Q: A tryptophan sits on a helix of the target, the DNA/RNA-binding protein Alba from a Candidatus Bathyarchaeota archaeon. An 89-residue minibinder is designed against that surface.

The target is: MGSQLDTIKVGKKEVWAYVTACITSFNSGCKELTIRARGDAISKAVDVVNSLERSFLKKIDIKDIKISSDELEDGDKKIWKSAIEIRIAIS

The binder starts as: SLEEMKEEDLAFIYAFRQALARNAENVTAENLRNIIDMVRDMRKKFLKAIGEEGEVDADDLIDLEGMSVRELYKLLMRIMNKFEARLLQ

Modelled complex:
Amino acid sequence: MGSQLDTIKVGKKEVWAYVTACITSFNSGCKELTIRARGDAISKAVDVVNSLERSFLKKIDIKDIKISSDELEDGDKKIWKSAIEIRIAIS
Amino acid sequence: SLEEMKEEDLAFIYAFRQALARNAENVTAENLRNIIDMVRDMRKKFLKAIGEEGEVDADDLIDLEGMSVRELYKLLMRIMNKFEARLLQ
């Protein structure tokens, strides 16, 4: 029961939209979430976690941070994008 | 789209109201200042999106520094209630 409901993919929306998604999941009883982002969205993913730590009313615990490089196709060529996965929990 | 923006802004308001109701004992002034800053930013961006960026609310001008938890909580509720009403128009 944890795949789609416990993963937040950070994209082009504002930081607070992802913060809202996290809080909504925690309010519903979820205890752990994974925040994923690629390329330019990585800074925003960190901003989401930091905003939660400052604004959410339970302590946020960062359980794991993984970085990787994803291969993507852009037309006829392959490109590489940095990626991050941040696993967080409330206590 | 504008409708998606309204839905997202309303979802934010509802999520934080619920979190605050469940965790009132743990609320700090720093928590409340950060939430107020986020709501102010959302309202500014919403007003810009509908061409009303020049609209100013006195509650957006209140200096948060030095305010007690009780004062910040009341301000946040007032700001959220006003913004929700605006989003539902």

How do they meet?

A: The binder's first two helices and their connecting loop cover a strip running from the target's Lys13, Glu14 and Trp16, past Ile23 and Asn27, to Arg54 through Lys58. Every structure and outcome here is computed, not measured.

Q: Would swapping the binder's Glu8 to Asp and Asn26 to Glu hurt its grip?

A: No, the prediction is that it helps. Asp8, on the first helix, keeps glutamate's salt bridge to the target's Lys13 and contact with Trp16. Loop residue 26, which only grazed the target's Leu57, now pairs its negative charge with Lys58, though the binder's Gln18 loses the target's Asn27. Neither swap can be credited alone, and both enter the running best.

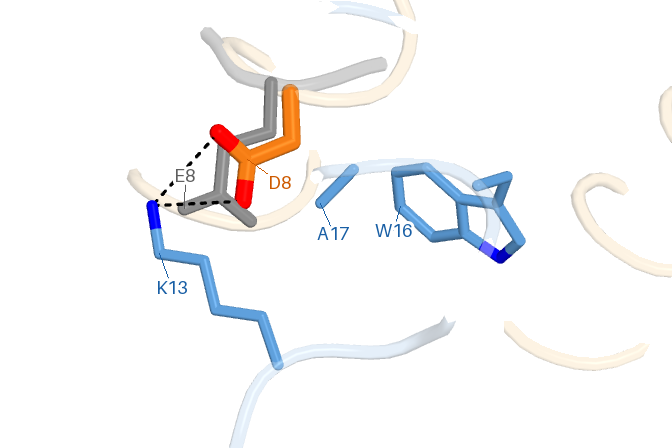
Glu8 to Asp beside the target's Lys13, Trp16 and Ala17, with the old side chain gray, the new one orange and target residues blue. Each close-up shows one of several predicted models, with close polar atoms joined by dashes; only those that persist from model to model count as bonds in the text.

Q: Is the mutant with Glu26 to Arg and Asn34 to Ala predicted to be the better binder?

A: No, far worse, and it has no reliable modelled placement. Arginine puts a positive charge where glutamate paired with the target's Lys58. On the second helix, alanine cannot make asparagine's side-chain hydrogen bond to the backbone of the target's Arg54. Either could be responsible.

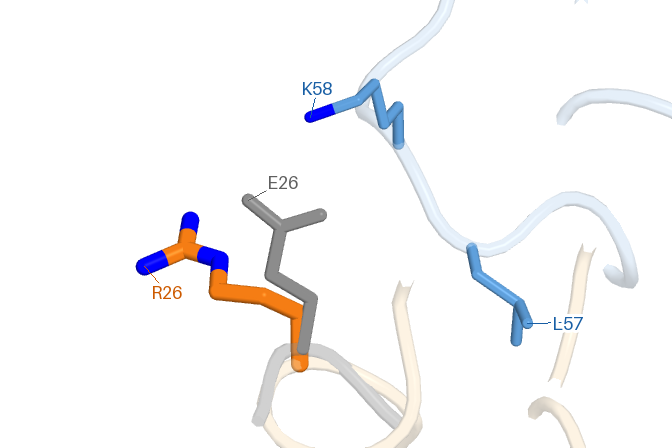
Glu26 to Arg near the target's Leu57 and Lys58, with the mutant overlaid on the earlier design's pose.

Q: Does the binder's Phe16 to Gly improve binding, or is it a liability?

A: It's a large predicted liability, leaving the binder's position uncertain. The ring rested against the target's Val19, Ile23 and Ser55. Glycine probably empties that largely hydrophobic patch and may also loosen the first helix.

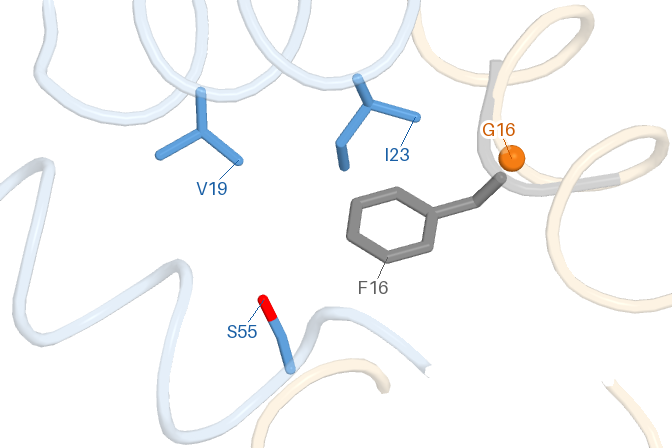
Phe16 to Gly by the target's Val19, Ile23 and Ser55, with the mutant overlaid on the earlier design's pose.

Q: Does Asp9 to Ala render the binder less effective?

A: No, more effective in the model, so it joins the running best. Both residues only brush the target's Trp16, while the binder's Gln18 regains contact with the target's Asn27. Alanine may help by steadying the first helix or removing a charge near that ring.

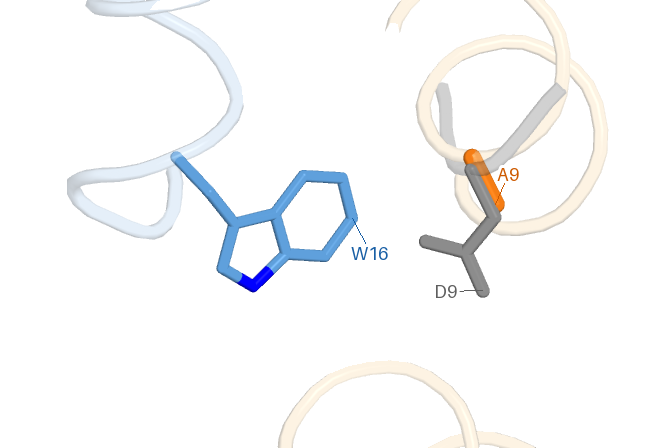
Asp9 to Ala beside the target's Trp16.

Q: True or false: the Met80 to Phe mutant would outperform the running best.

A: True, it's predicted to, and the swap is kept. Neither residue, on the binder's third helix, holds a steady contact with the target, so contacts don't explain the gain.

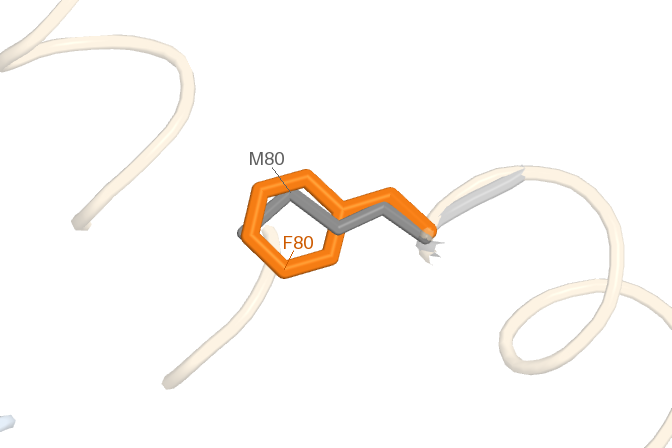
Met80 to Phe, with no target residue near enough to draw.

Q: Would Arg22 to Lys hurt how the binder sticks?

A: No, the model suggests no real effect, and Arg22 stays. Lysine keeps the hydrogen bond from the first helix to the backbone of the target's Asn27 but loses arginine's packing there. A long donor seems to suffice.

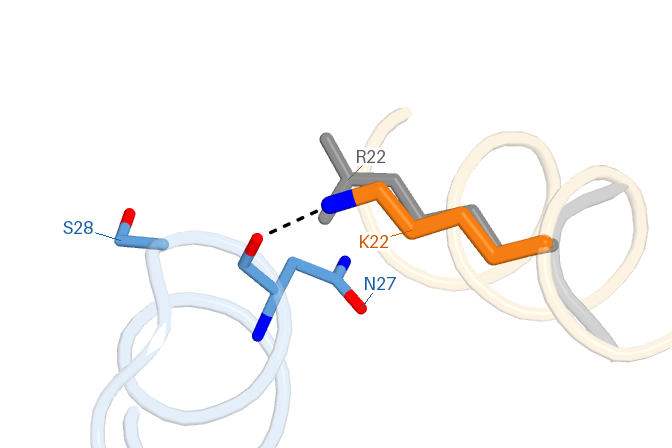
Arg22 to Lys near the target's Asn27 and Ser28.

Q: Is the mutant with Ala19 to Val, Asn23 to Tyr, Val27 to Ile and Met42 to Ala predicted to bind better?

A: Yes, predicted better, and it becomes the running best. The binder's Val19 reaches the target's Leu57 as well as Phe56. In the binder's loop, Tyr23 adds the target's Phe56 to asparagine's contacts with Leu57 and Lys58. Larger nonpolar surfaces plausibly suit that hydrophobic pair, although the binder's Leu20 and Ile27 now hardly meet it.

On the second helix, Ala42 still touches the target's Trp16, and the binder's Met38 gains contact with that ring and the target's Val19. The credit belongs to the four swaps as a set.

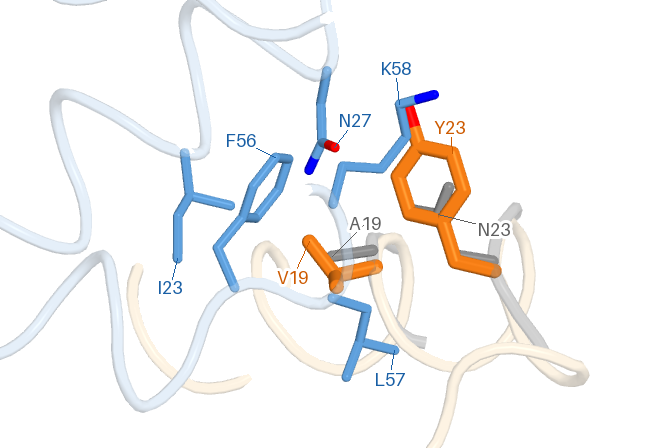
Ala19 to Val and Asn23 to Tyr among the target's Ile23, Asn27, Phe56, Leu57 and Lys58.

Q: Do Tyr23 to Glu and Glu26 to Met together improve binding, or are they a liability?

A: They're a predicted liability and are dropped. The binder's Glu23 forms a salt bridge with the target's Lys58 and still meets Leu57, but gives up Phe56. Met26 has no lasting contact, whereas Glu26 in the running best grazes the target's Leu57. The new charge pair apparently cannot offset the combined changes.

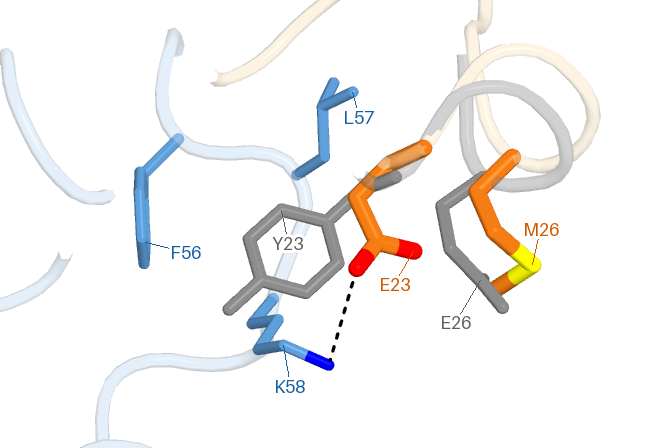
Tyr23 to Glu and Glu26 to Met near the target's Phe56, Leu57 and Lys58.

Q: Does Ile35 to Val render the binder less effective?

A: Yes, it's expected to be less effective. Both side chains lie against the target's Ser55 from the second helix, so the contacts give no clear reason. With one carbon fewer, valine may fill the space less snugly.

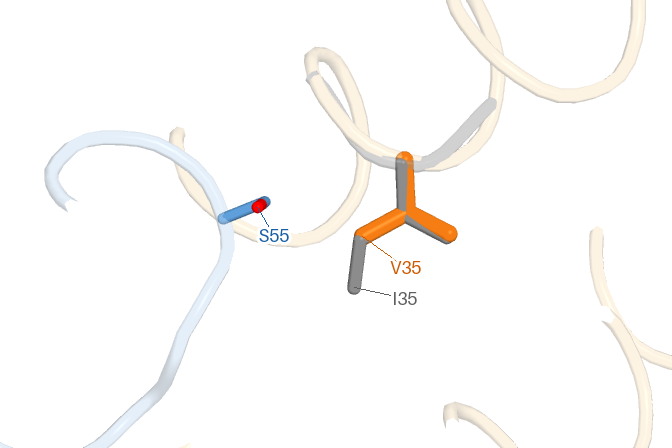
Ile35 to Val beside the target's Ser55.

Q: True or false: the Tyr23 to Met mutant would outperform the running best.

A: False, it's predicted to underperform. Methionine keeps the target's Leu57 and Lys58 but loses Phe56. The binder's Ile27 gains contact with Leu57, yet its Ala15 and Arg22 lose their hydrogen bonds to the target's Asn27. Like asparagine and glutamate, methionine misses Phe56, which suggests that tyrosine's ring matters.

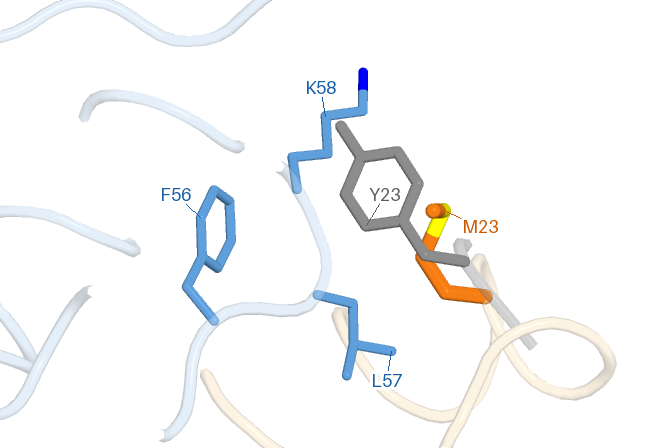
Tyr23 to Met by the target's Phe56, Leu57 and Lys58.

Q: Would Ala11 to Gly, Phe12 to Leu, Leu20 to Ala and Asn34 to Gly hurt the binder's hold?

A: Yes, they're predicted to hurt badly. Gly11 still skims the target's Thr20, Leu12 keeps Trp16 and Thr20, and Ala20 loses a faint contact with Leu57. The binder's Gly34 and Asn31 both lack the earlier hydrogen bonds to the target's Arg54 backbone.

The binder's Val19 also loses the target's Leu57, and its Tyr23 loses Phe56, though its Met5 and Ile27 gain contacts. Lost bonds and two helix-loosening glycines are plausible causes, but no swap is isolated.

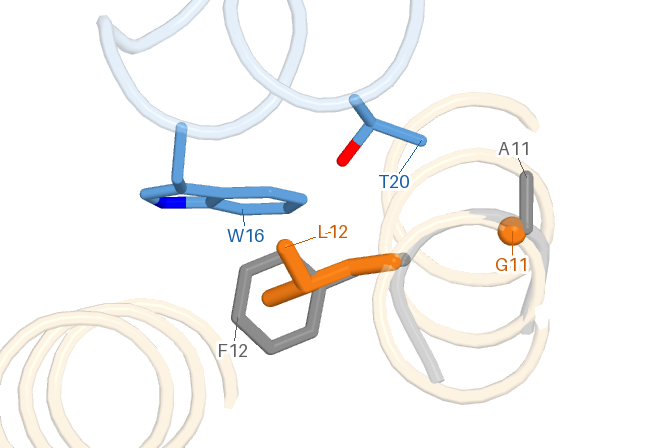
Phe12 to Leu and Ala11 to Gly near the target's Trp16 and Thr20.

Q: Is the Asp60 to Glu mutant predicted to be the better binder?

A: No, predicted comparable, so Asp60 stays. This binder loop position keeps its charge and has no persistent target contact either way.

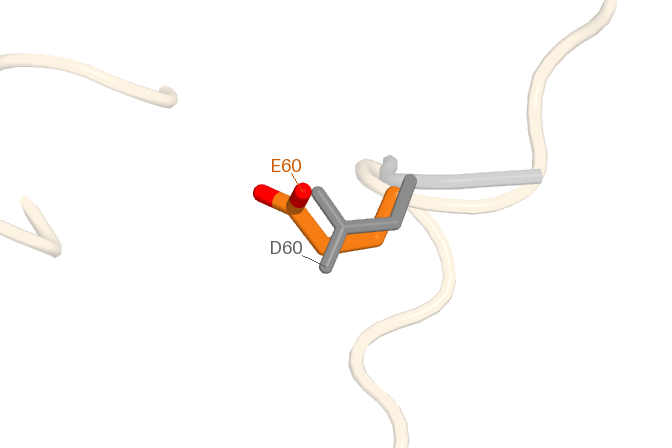
Asp60 to Glu, with no target residue within drawing range.

Q: Does Glu26 to Val improve binding, or is it a liability?

A: The model makes it a liability. Both residues only graze the target's Leu57, while the binder's Met38 loses the target's Val19. Negative charge near the target's Lys58 may help even without a steady salt bridge, which would also fit the arginine and methionine mutants.

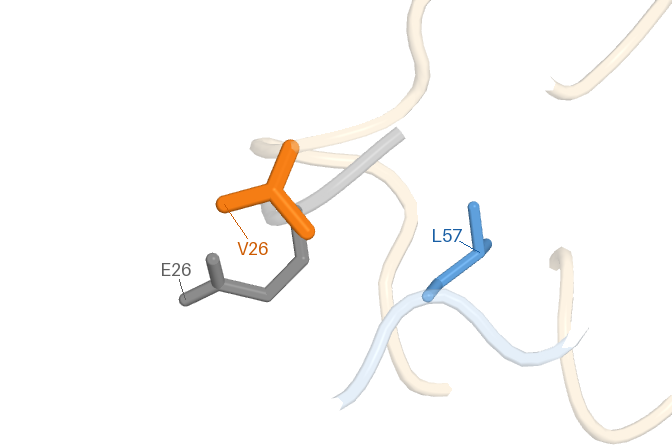
Glu26 to Val beside the target's Leu57.

Q: Does Glu25 to Asp render the binder less effective?

A: No, it's expected to be equally effective, and isn't adopted. Neither acid settles against the target from this spot in the binder's loop.

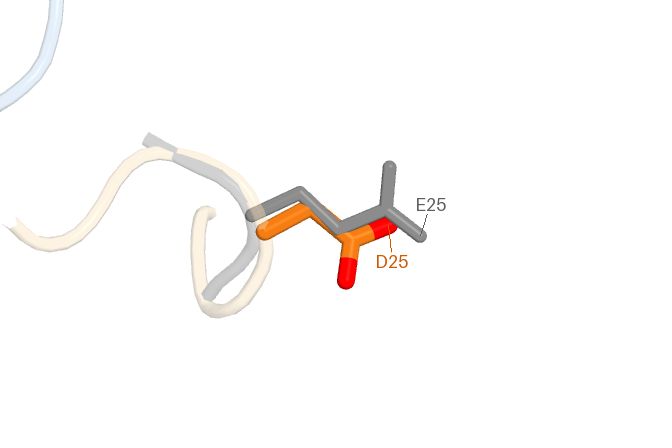
Glu25 to Asp, too far from the target for any of its residues to appear.

Q: True or false: the Glu53 to Pro mutant would outperform the running best.

A: False, they're predicted to tie, and Glu53 stays. Neither residue engages the target, and this binder loop seems to tolerate proline's rigidity.

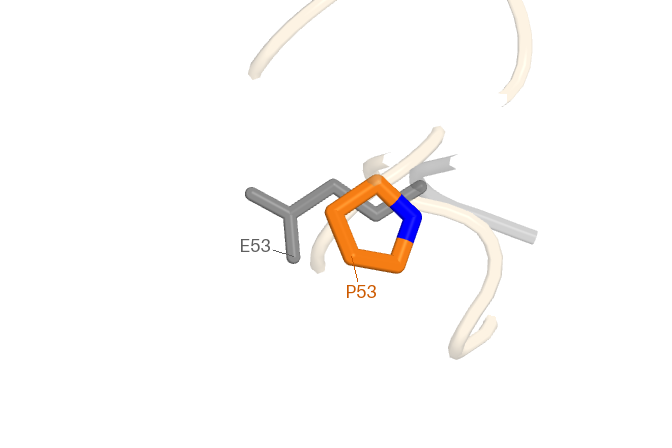
Glu53 to Pro, with no target residue close enough to show.

Q: Would Ala9 to Val, Gln18 to Pro, Ala42 to Ser and Lys45 to Arg hurt binding?

A: Yes, they're predicted to hurt. Val9 makes fuller contact with the target's Trp16, Ser42 still meets that ring, and Arg45 preserves the salt bridge to Glu14. The binder's Ile27 gains the target's Leu57. But Pro18 loses glutamine's hydrogen bond to the target's Asn27, the binder's Arg22 lets go of it too, and its Glu4 loses packing with the target's Lys13. Proline distorting the first helix is a reasonable, unproven suspect.

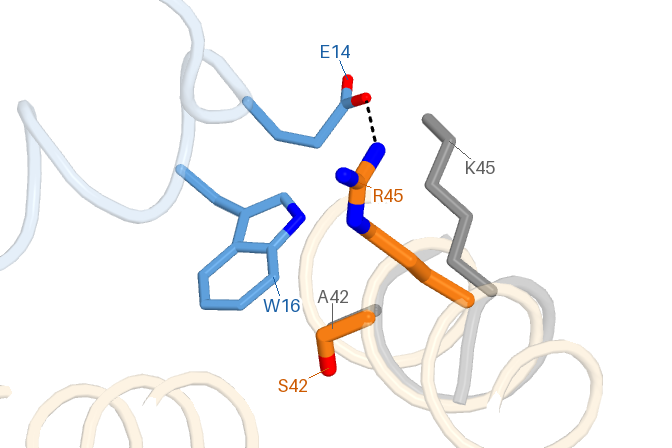
Lys45 to Arg and Ala42 to Ser near the target's Glu14 and Trp16.

Q: Is the Glu30 to Asp mutant predicted to bind better?

A: No, predicted comparable, so Glu30 stays. From the binder's second helix, either acid makes only glancing contact with the target's Arg54.

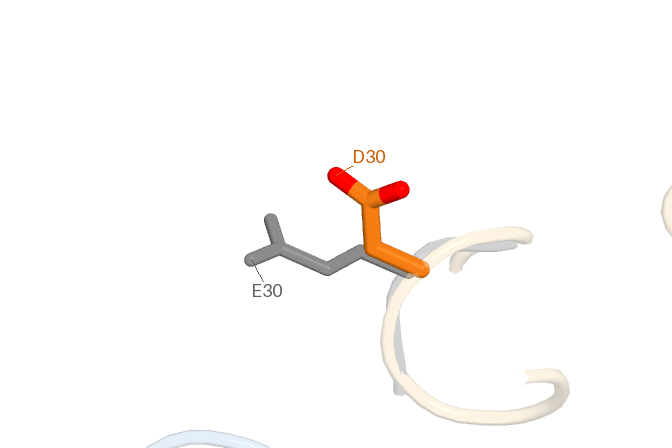
Glu30 to Asp, with no target residue near enough to be drawn.

Q: Which design comes out best overall?

A: The one carrying Glu8 to Asp, Asp9 to Ala, Ala19 to Val, Asn23 to Tyr, Asn26 to Glu, Val27 to Ile, Met42 to Ala and Met80 to Phe. It's predicted to bind far better than the start, with a confidently modelled interface.

Its sequence is: SLEEMKEDALAFIYAFRQVLARYAEEITAENLRNIIDMVRDARKKFLKAIGEEGEVDADDLIDLEGMSVRELYKLLMRIFNKFEARLLQ

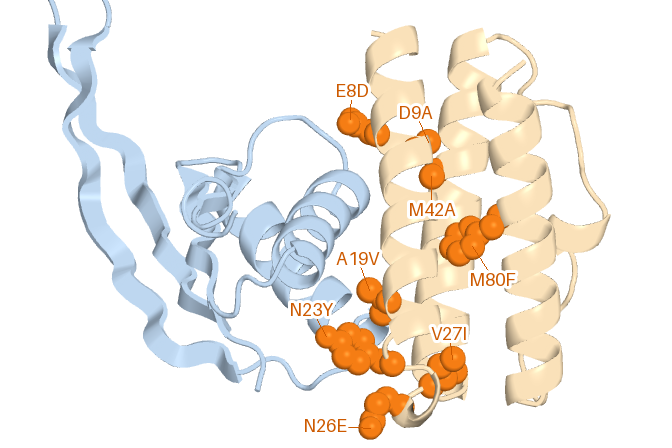
The final complex, with the target pale blue, the binder pale orange and side chains that differ from the start as orange spheres.

Q: What does this target want from a binder?

A: The predictions favor hydrophobic cover with polar anchors around it. On the binder, that means Phe16 against the target's Val19 and Ile23, Ile35 against Ser55, and an aromatic Tyr23 with valine beside it over Phe56 and Leu57. The binder's Phe12, Met38 and Ala42 surround the target's Trp16, though none is tested alone.

The favored design hydrogen-bonds to the target's Asn27 through its Ala15, Gln18 and Arg22, and to the Arg54 backbone through its Asn31 and Asn34. Its acids at 4 and 8 pair with the target's Lys13, and its Lys45 with Glu14. The predictions also favor glutamate at binder position 26, alanine over aspartate at 9 and phenylalanine over methionine at 80.

They argue against shrinking the binder's Phe16 or Ile35 and against losing its Tyr23 ring. Less certainly, they disfavor removing its Asn34 or putting glycine or proline into the contacting helices.